A nanobody against a Streptomyces response regulator

The only tyrosine in the target sequence, taken from a Streptomyces response regulator, sat on a strand in a site made up of strands, loops and a helix.

Target sequence: MPVVTPVPVPVPAAVRFKAACPDCRGRFELPAGALRLVIGASSRTTFYSFTCPECGAAVRKPAGERIIELLTGGGVRTLRLHTAP

Starting nanobody: EVQLVESGGGVVQPGGSLRLSCAASGFTIGSYVMYWYRQAAGIERELIAAIADDEFEIYVDSVKGRFTISRDNSENTMYLQMNSLRAEDTGLYYCATSLSSTTRYRILYWGQGTLVTVSS

Co-folded model of the target and the binder:
């Protein structure tokens, strides 16, 4: 059986995220500081956000496991929410 | 058995283009984040690009605007289109994946690598 050990892989500080704005339909390369990731108790409370650099819209999109892995690996600021009782 | 096999490396002049392929077997490529790394002589492997889906990709600044990551889920294959190649792009190029169900970034599988040489 393979033994999986959590070893972080270094990610250069100067990564860019190619993202799309649903309002203006533009595609942009954003630095990690332009995005936020919120991880909630469920997929419905887990999302990422940014402000569209072209039209100024506040963009929020659901973040599945693949998106979470990519964003956390790229150094995006992440807030983990407590589950309310 | 999980396997990743890179191909498409070669010798190219500065300013040239190459397209690398990563053929995956043993898992469905579209279900996981896929990565390209490179390793120059005497340096640790470095991440250069990753793809989570068609709308979300990352690139390091040194390849931004020159390299494009993509995938073809029907062929279970990932690609790296490399344009405007420079001497500093010389190295061994690996595809990689975590196959992880956690939110933590961790590479579990690597290909054997394909050599890219950019020289005058």
């Amino acid at each position: 059986m393979p033994v999986v050990t959590p070893v972080p892989v270094p990610v250069p500080a100067a990564v860019r995220f190619k993202a799309a704005c649903p309002d203006c339909r533009g595609r942009f390369e954003l630095p990690a500081g332009a995005l936020r990731l919120v991880i909630g108790a469920s997929s419905r409370t887990t999302f990422y956000s940014f402000t569209c650099p072209e039209c100024g819209a506040a963009v929020r999109k659901p973040a599945g496991e693949r998106i979470i892995e990519l964003l956390t690996g790229g150094g995006v600021r992440t807030l983990r929410l407590h589950t309310a009782p | 058995e999980v396997q990743l096999v890179e191909s498409g490396g070669g010798v190219v002049q500065p300013g040239g283009s190459l397209r690398l392929s990563c053929a995956a077997s043993g898992f469905t490529i579209g279900s996981y984040v896929m990565y390209w790394y490179r390793q120059a002589a005497g340096i640790e492997r470095e991440l250069i690009a990753a793809i989570a889906d068609d709308e979300f990709e990352i690139y390091v600044d040194s390849v931004k605007g020159r390299f494009t990551i993509s995938r073809d889920n029907s062929e279970n294959t990932m690609y790296l289109q490399m344009n405007s190649l420079r001497a500093e792009d010389t190295g061994l190029y690996y595809c990689a994946t975590s196959l992880s169900s956690t939110t933590r970034y961790r590479i579990l599988y690597w290909g054997q690598g394909t050599l890219v040489t950019v020289s005058s």

Numbering runs sequentially along each chain, not by an antibody scheme. Every structure and outcome here came from computation, and none was measured in an assay. Each step modified the best design so far, called the baseline, and was compared with it.

The first step put threonine in place of Ala52 in the binder's CDR2, and predicted binding was weaker. Neither version could be placed reliably on the target, so no contacts explained the loss. Alanine stayed.

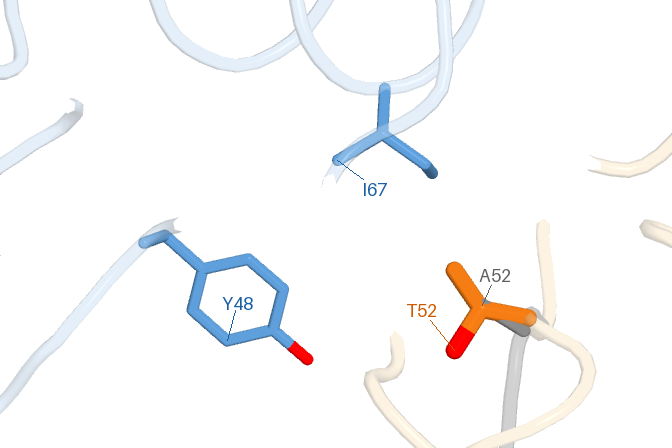
Threonine in place of Ala52 near target Tyr48 and Ile67, with the old binder laid onto the new pose, the old side chain gray, the new one orange and target residues blue. In every panel, a dashed line is a polar contact in that particular model; only those that persist from model to model count as bonds in the text.

Aspartate in place of Glu55, also in CDR2, gave stronger predicted binding and became the baseline. A credible pose emerged, with Asp55 just grazing target Lys18, Ala19, Ala20 and Arg27. The shorter side chain may have been easier to accommodate, though such faint contacts explained little.

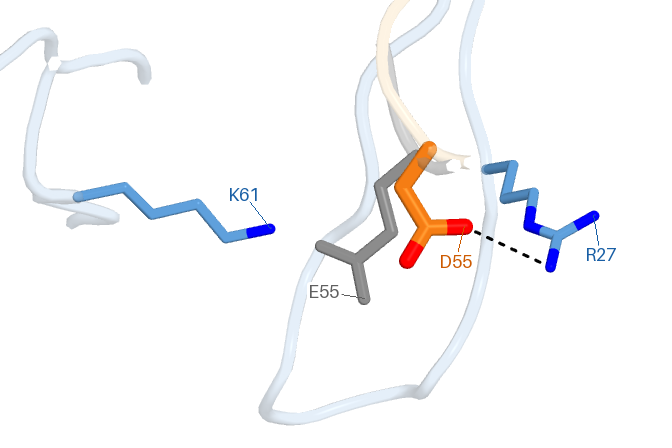
Aspartate in place of Glu55, with target Arg27 and Lys61.

The next step combined leucine in place of Phe56 in CDR2 with leucine in place of Arg106 and tyrosine in place of Ile107 in CDR3. Predicted binding was stronger, and all three were kept. Leu56 retained phenylalanine's contacts with target Ala19, Ile67, Leu70 and Leu71 but gave up Phe17 and Tyr48. Both CDR3 positions had lacked steady contacts. Now Leu106 formed a backbone hydrogen bond with target Val7 and lay against Glu69, while Tyr107 met target Pro6. Binder Asp55 also gained a backbone bond with target Ala20 and a salt bridge with Lys61. No single substitution could be given the credit.

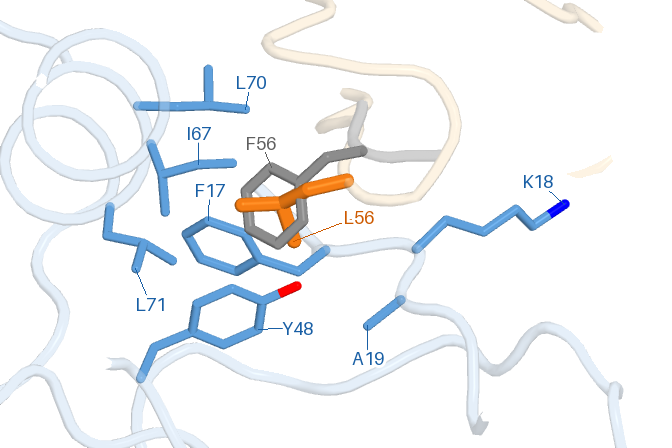
Leucine in place of Phe56, with target residues including Phe17, Ala19, Ile67 and Leu70.

With aspartate in place of Leu56, predicted binding was far weaker. Leucine had rested among target Ala19, Ile67, Leu70 and Leu71, whereas the variant had no reliable pose. Burying a charge among these nonpolar side chains was probably too costly.

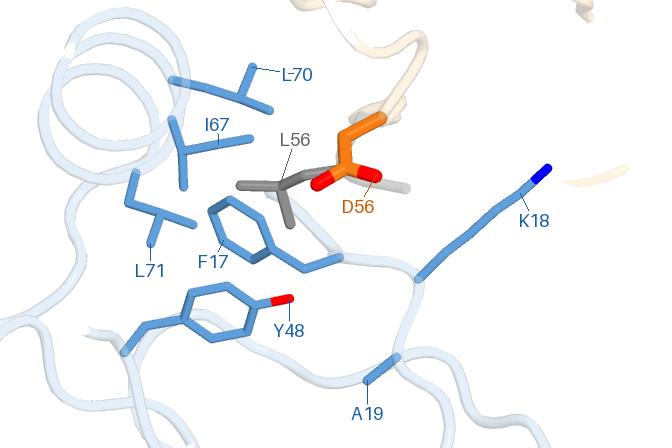
Aspartate in place of Leu56, with target residues including Ala19, Ile67, Leu70 and Leu71.

Threonine in place of Asp53 in CDR2 left predicted binding about the same. Aspartate had only brushed target Arg66 and Ile67. Threonine settled against Ile67, but binder Ser98 lost its hydrogen bond to target Glu69, perhaps an even trade. The baseline kept aspartate.

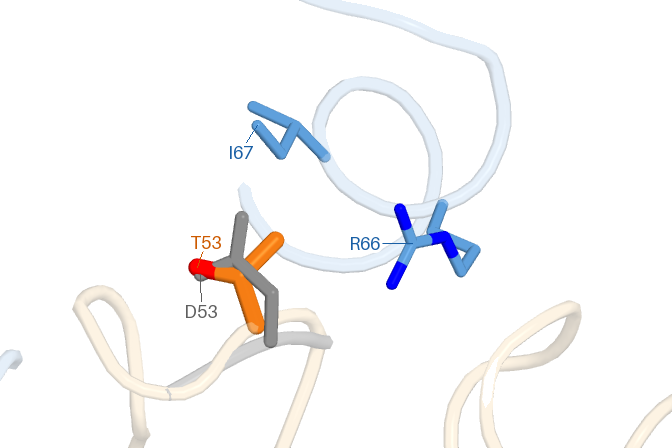
Threonine in place of Asp53, with target Arg66 and Ile67.

Tryptophan in place of Asp55 strengthened predicted binding and was carried forward. The backbone bond to target Ala20 survived, and the salt bridge gave way to packing against Pro22 and Lys61. A broad indole ring suits proline and the hydrocarbon stem of lysine, which may explain the gain. The pose also shifted: binder Asp53 gained a hydrogen bond to target Tyr48, and Leu56 reached target Phe17, while hydrogen bonds to the helix residues Arg66 and Glu69 were lost.

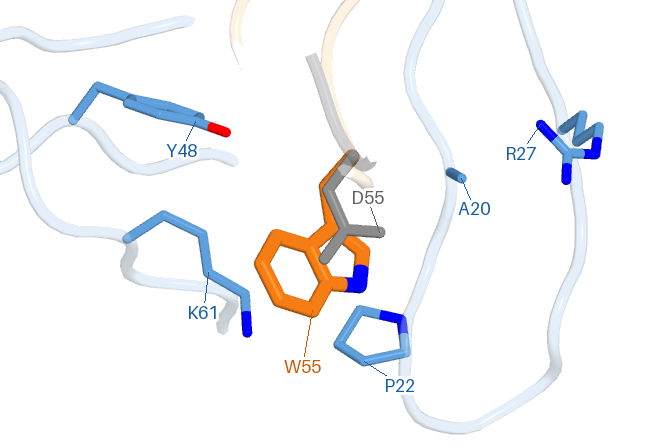
Tryptophan in place of Asp55, with target Ala20, Pro22, Arg27, Tyr48 and Lys61.

Restoring arginine in place of Leu106 made predicted binding far weaker. Leucine had touched target Arg66 and held the backbone bond with Val7. Arginine lost both, and its new salt bridge with target Glu69 did not compensate. A positive charge near Arg66 may have disturbed the loop. This reversal isolated one of the three earlier substitutions and showed that leucine mattered in this baseline.

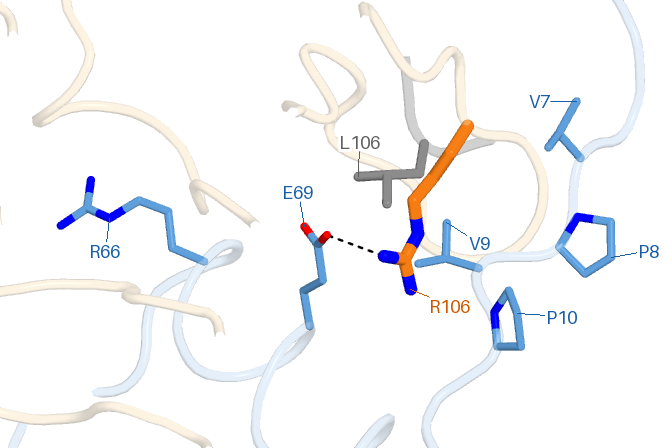
Arginine in place of Leu106, with target Val7 through Pro10, Arg66 and Glu69.

Predicted binding was essentially unchanged by proline in place of Ser100 in CDR3. Serine's glancing contact with target Arg66 disappeared, while binder Ser98 came to rest against that arginine. The serine at 100 seemed to contribute little, and the baseline stood.

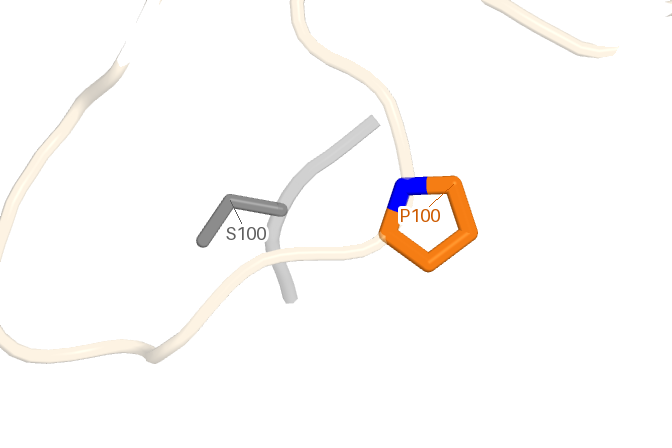
Proline in place of Ser100, with the old binder laid onto the new pose and no target residue near enough to draw.

Glycine in place of Asp53 gave much weaker predicted binding. Aspartate had been packed against target Tyr48 and hydrogen-bonded to it, and without it no dependable pose remained. Losing those contacts, or loosening the loop with glycine, could have been responsible. Threonine had been tolerated here, but before the pose shifted and the Tyr48 bond formed.

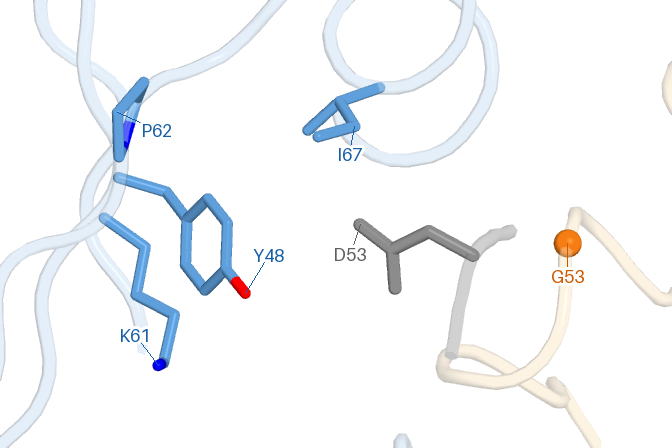
Glycine in place of Asp53, with target Tyr48, Lys61, Pro62 and Ile67.

When threonine took the place of Ile58 in CDR2, predicted binding became far weaker. Isoleucine had spanned target Val15 and Phe17 on a strand and Leu70 on the helix. The variant could not be placed with confidence, probably because a smaller, partly polar side chain covered this nonpolar patch poorly.

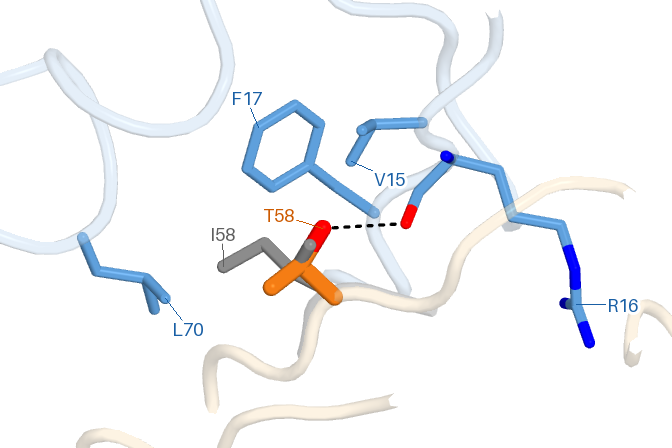
Threonine in place of Ile58, with target Val15, Arg16, Phe17 and Leu70.

Another step brought asparagine in place of Asp53, aspartate in place of Ser100 and tryptophan in place of Tyr109 in CDR3, and predicted binding was far weaker. In the baseline, Asp53 bonded to target Tyr48, Ser100 skimmed target Arg66, and Tyr109 lay on target Pro2 and Val4. The variant yielded no trustworthy pose, and the blame could not be divided.

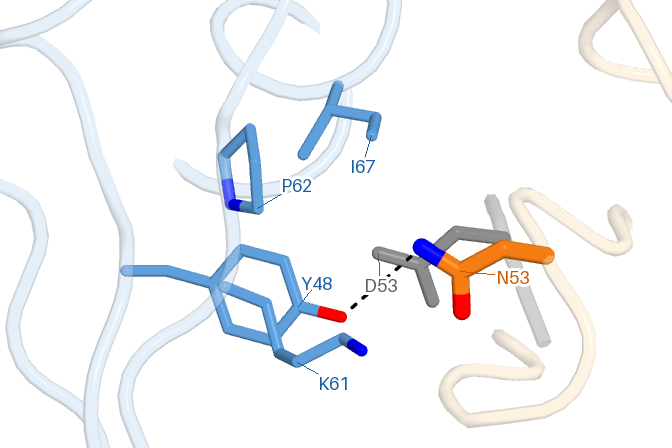
Asparagine in place of Asp53, with target Tyr48, Lys61, Pro62 and Ile67.

Lysine in place of Ala50 and proline in place of Tyr59, both in CDR2, together with aspartate in place of Leu106, weakened predicted binding greatly. No convincing pose was found, and each substitution was a plausible cause. Lysine put a long, charged chain where alanine had met target Leu70. Proline lacks an amide hydrogen and could have disrupted the backbone pairing with target Arg16. Aspartate removed the nonpolar side chain that had leaned on target Arg66.

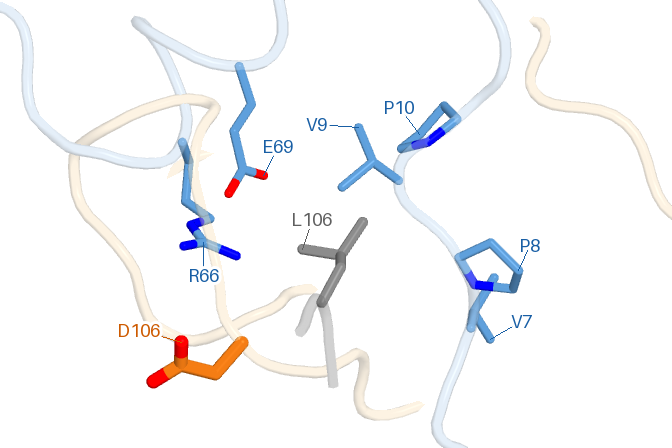
Aspartate in place of Leu106, with the variant laid onto the earlier pose beside target Val7 through Pro10, Arg66 and Glu69.

Glycine in place of Thr103 in CDR3 made no appreciable difference to predicted binding and was not kept. Threonine's faint contacts with target Glu65 and Arg66 vanished, while binder Tyr32, Ser98 and Leu99 picked up contacts with Arg66. Like Ser100, this side chain appeared peripheral.

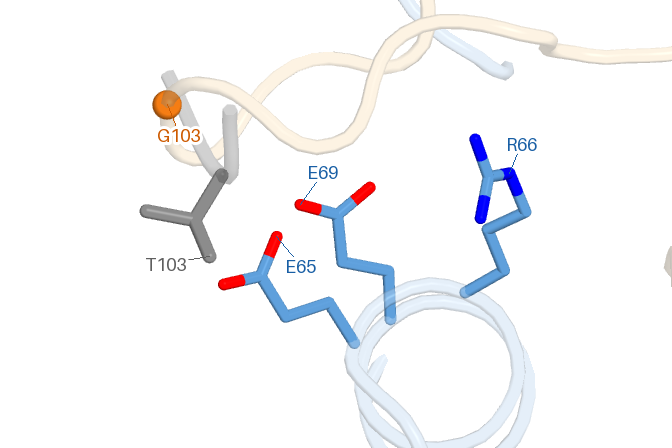
Glycine in place of Thr103, with target Glu65, Arg66 and Glu69.

With alanine in place of Val33 in CDR1 and phenylalanine in place of both Tyr59 and Tyr107, predicted binding was weaker. Position 33 moved from target Arg66 to Ile67. Phe59 kept the backbone bond with target Arg16 and the contact with Lys18, and Phe107 added target Thr5 and Pro6 to Val4. Despite some further gains, binder Leu56, Leu106 and Leu108 lost packing against target Ala19, Arg66 and Val7, respectively. Those losses may have dominated, but could not be traced to one substitution.

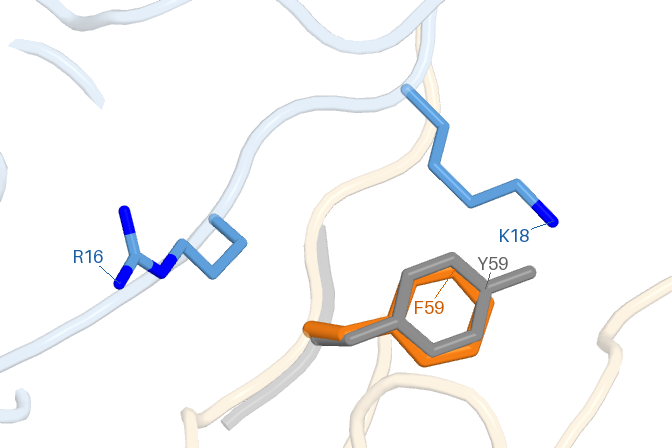
Phenylalanine in place of Tyr59, with target Arg16 and Lys18.

Tryptophan in place of Ala52 left predicted binding far weaker. Alanine had sat against target Ile67, and the variant had no reliable pose. Since threonine had also fared worse here in the starting design, the position probably had room for little more than a methyl group.

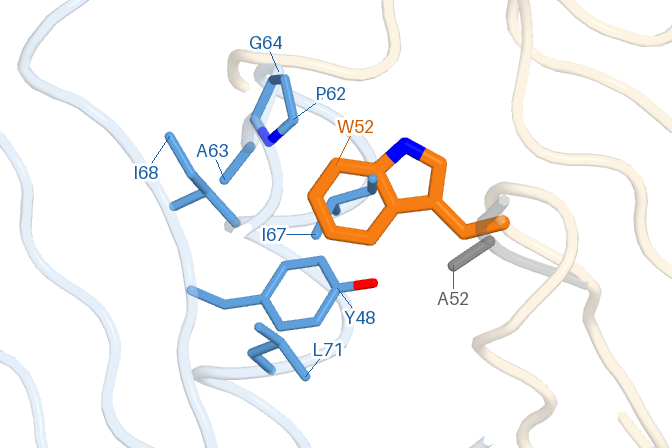
Tryptophan in place of Ala52, with the variant laid onto the earlier pose near target residues including Tyr48, Pro62, Ile67 and Leu71.

Serine in place of Asp53, glycine in place of Ser100 and arginine in place of Leu106 together produced much weaker predicted binding. Ser53 lost target Tyr48 and only grazed Arg66 and Ile67, while Gly100 brushed target Glu69. Arg106 kept the backbone bond with target Val7 this time, but traded Arg66 for Val9 and Glu69, so that bond alone was not enough. Binder Trp55 also lost target Pro22, and Leu56 lost target Phe17 and Leu35, suggesting that the combination had unsettled CDR2.

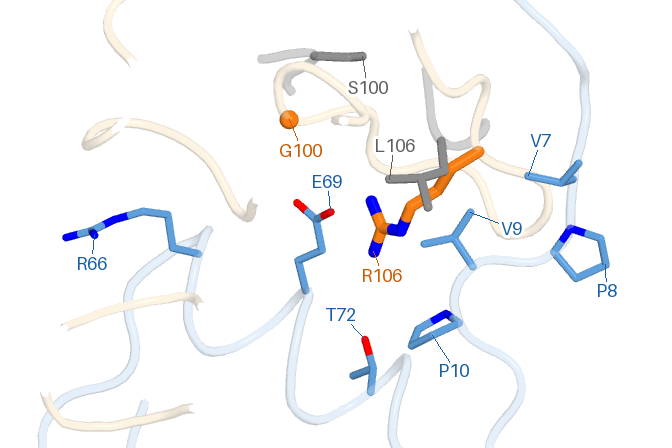
Arginine in place of Leu106 and glycine in place of Ser100, with target Val7 through Pro10, Arg66, Glu69 and Thr72.

The best design was the baseline set by the sixth step, which differed from the start by Trp55, Leu56, Leu106 and Tyr107. Its predicted binding was far stronger than the starting nanobody's, although its interface was modelled with only moderate confidence.

Final sequence: EVQLVESGGGVVQPGGSLRLSCAASGFTIGSYVMYWYRQAAGIERELIAAIADDWLEIYVDSVKGRFTISRDNSENTMYLQMNSLRAEDTGLYYCATSLSSTTRYLYLYWGQGTLVTVSS

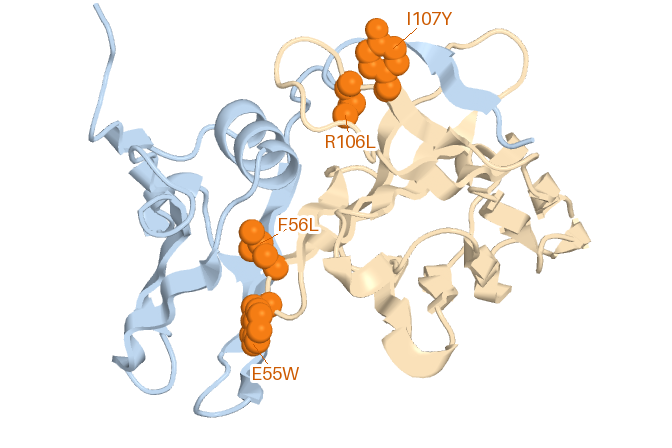
The whole final complex, with the target pale blue, the binder pale orange and the side chains that differ from the start as orange spheres.

The predictions favored a binder that paired its backbone with two stretches of the target. Binder residues 55, 57, 59 and 61 bonded to target Ala20, Lys18, Arg16 and Ala14, while binder residues 106 and 108 bonded to target Val7 and Thr5. Among side chains, they favored a large aromatic at 55 against target Pro22 and Lys61, nonpolar residues at 56 and 58 around target Phe17, aspartate at 53 facing target Tyr48, and leucine at 106. Positions 100 and 103 tolerated the single substitutions tried. The changes to avoid, by these predictions, were added bulk at 52, glycine at 53, a negative charge at 56, a smaller polar residue at 58 and arginine at 106.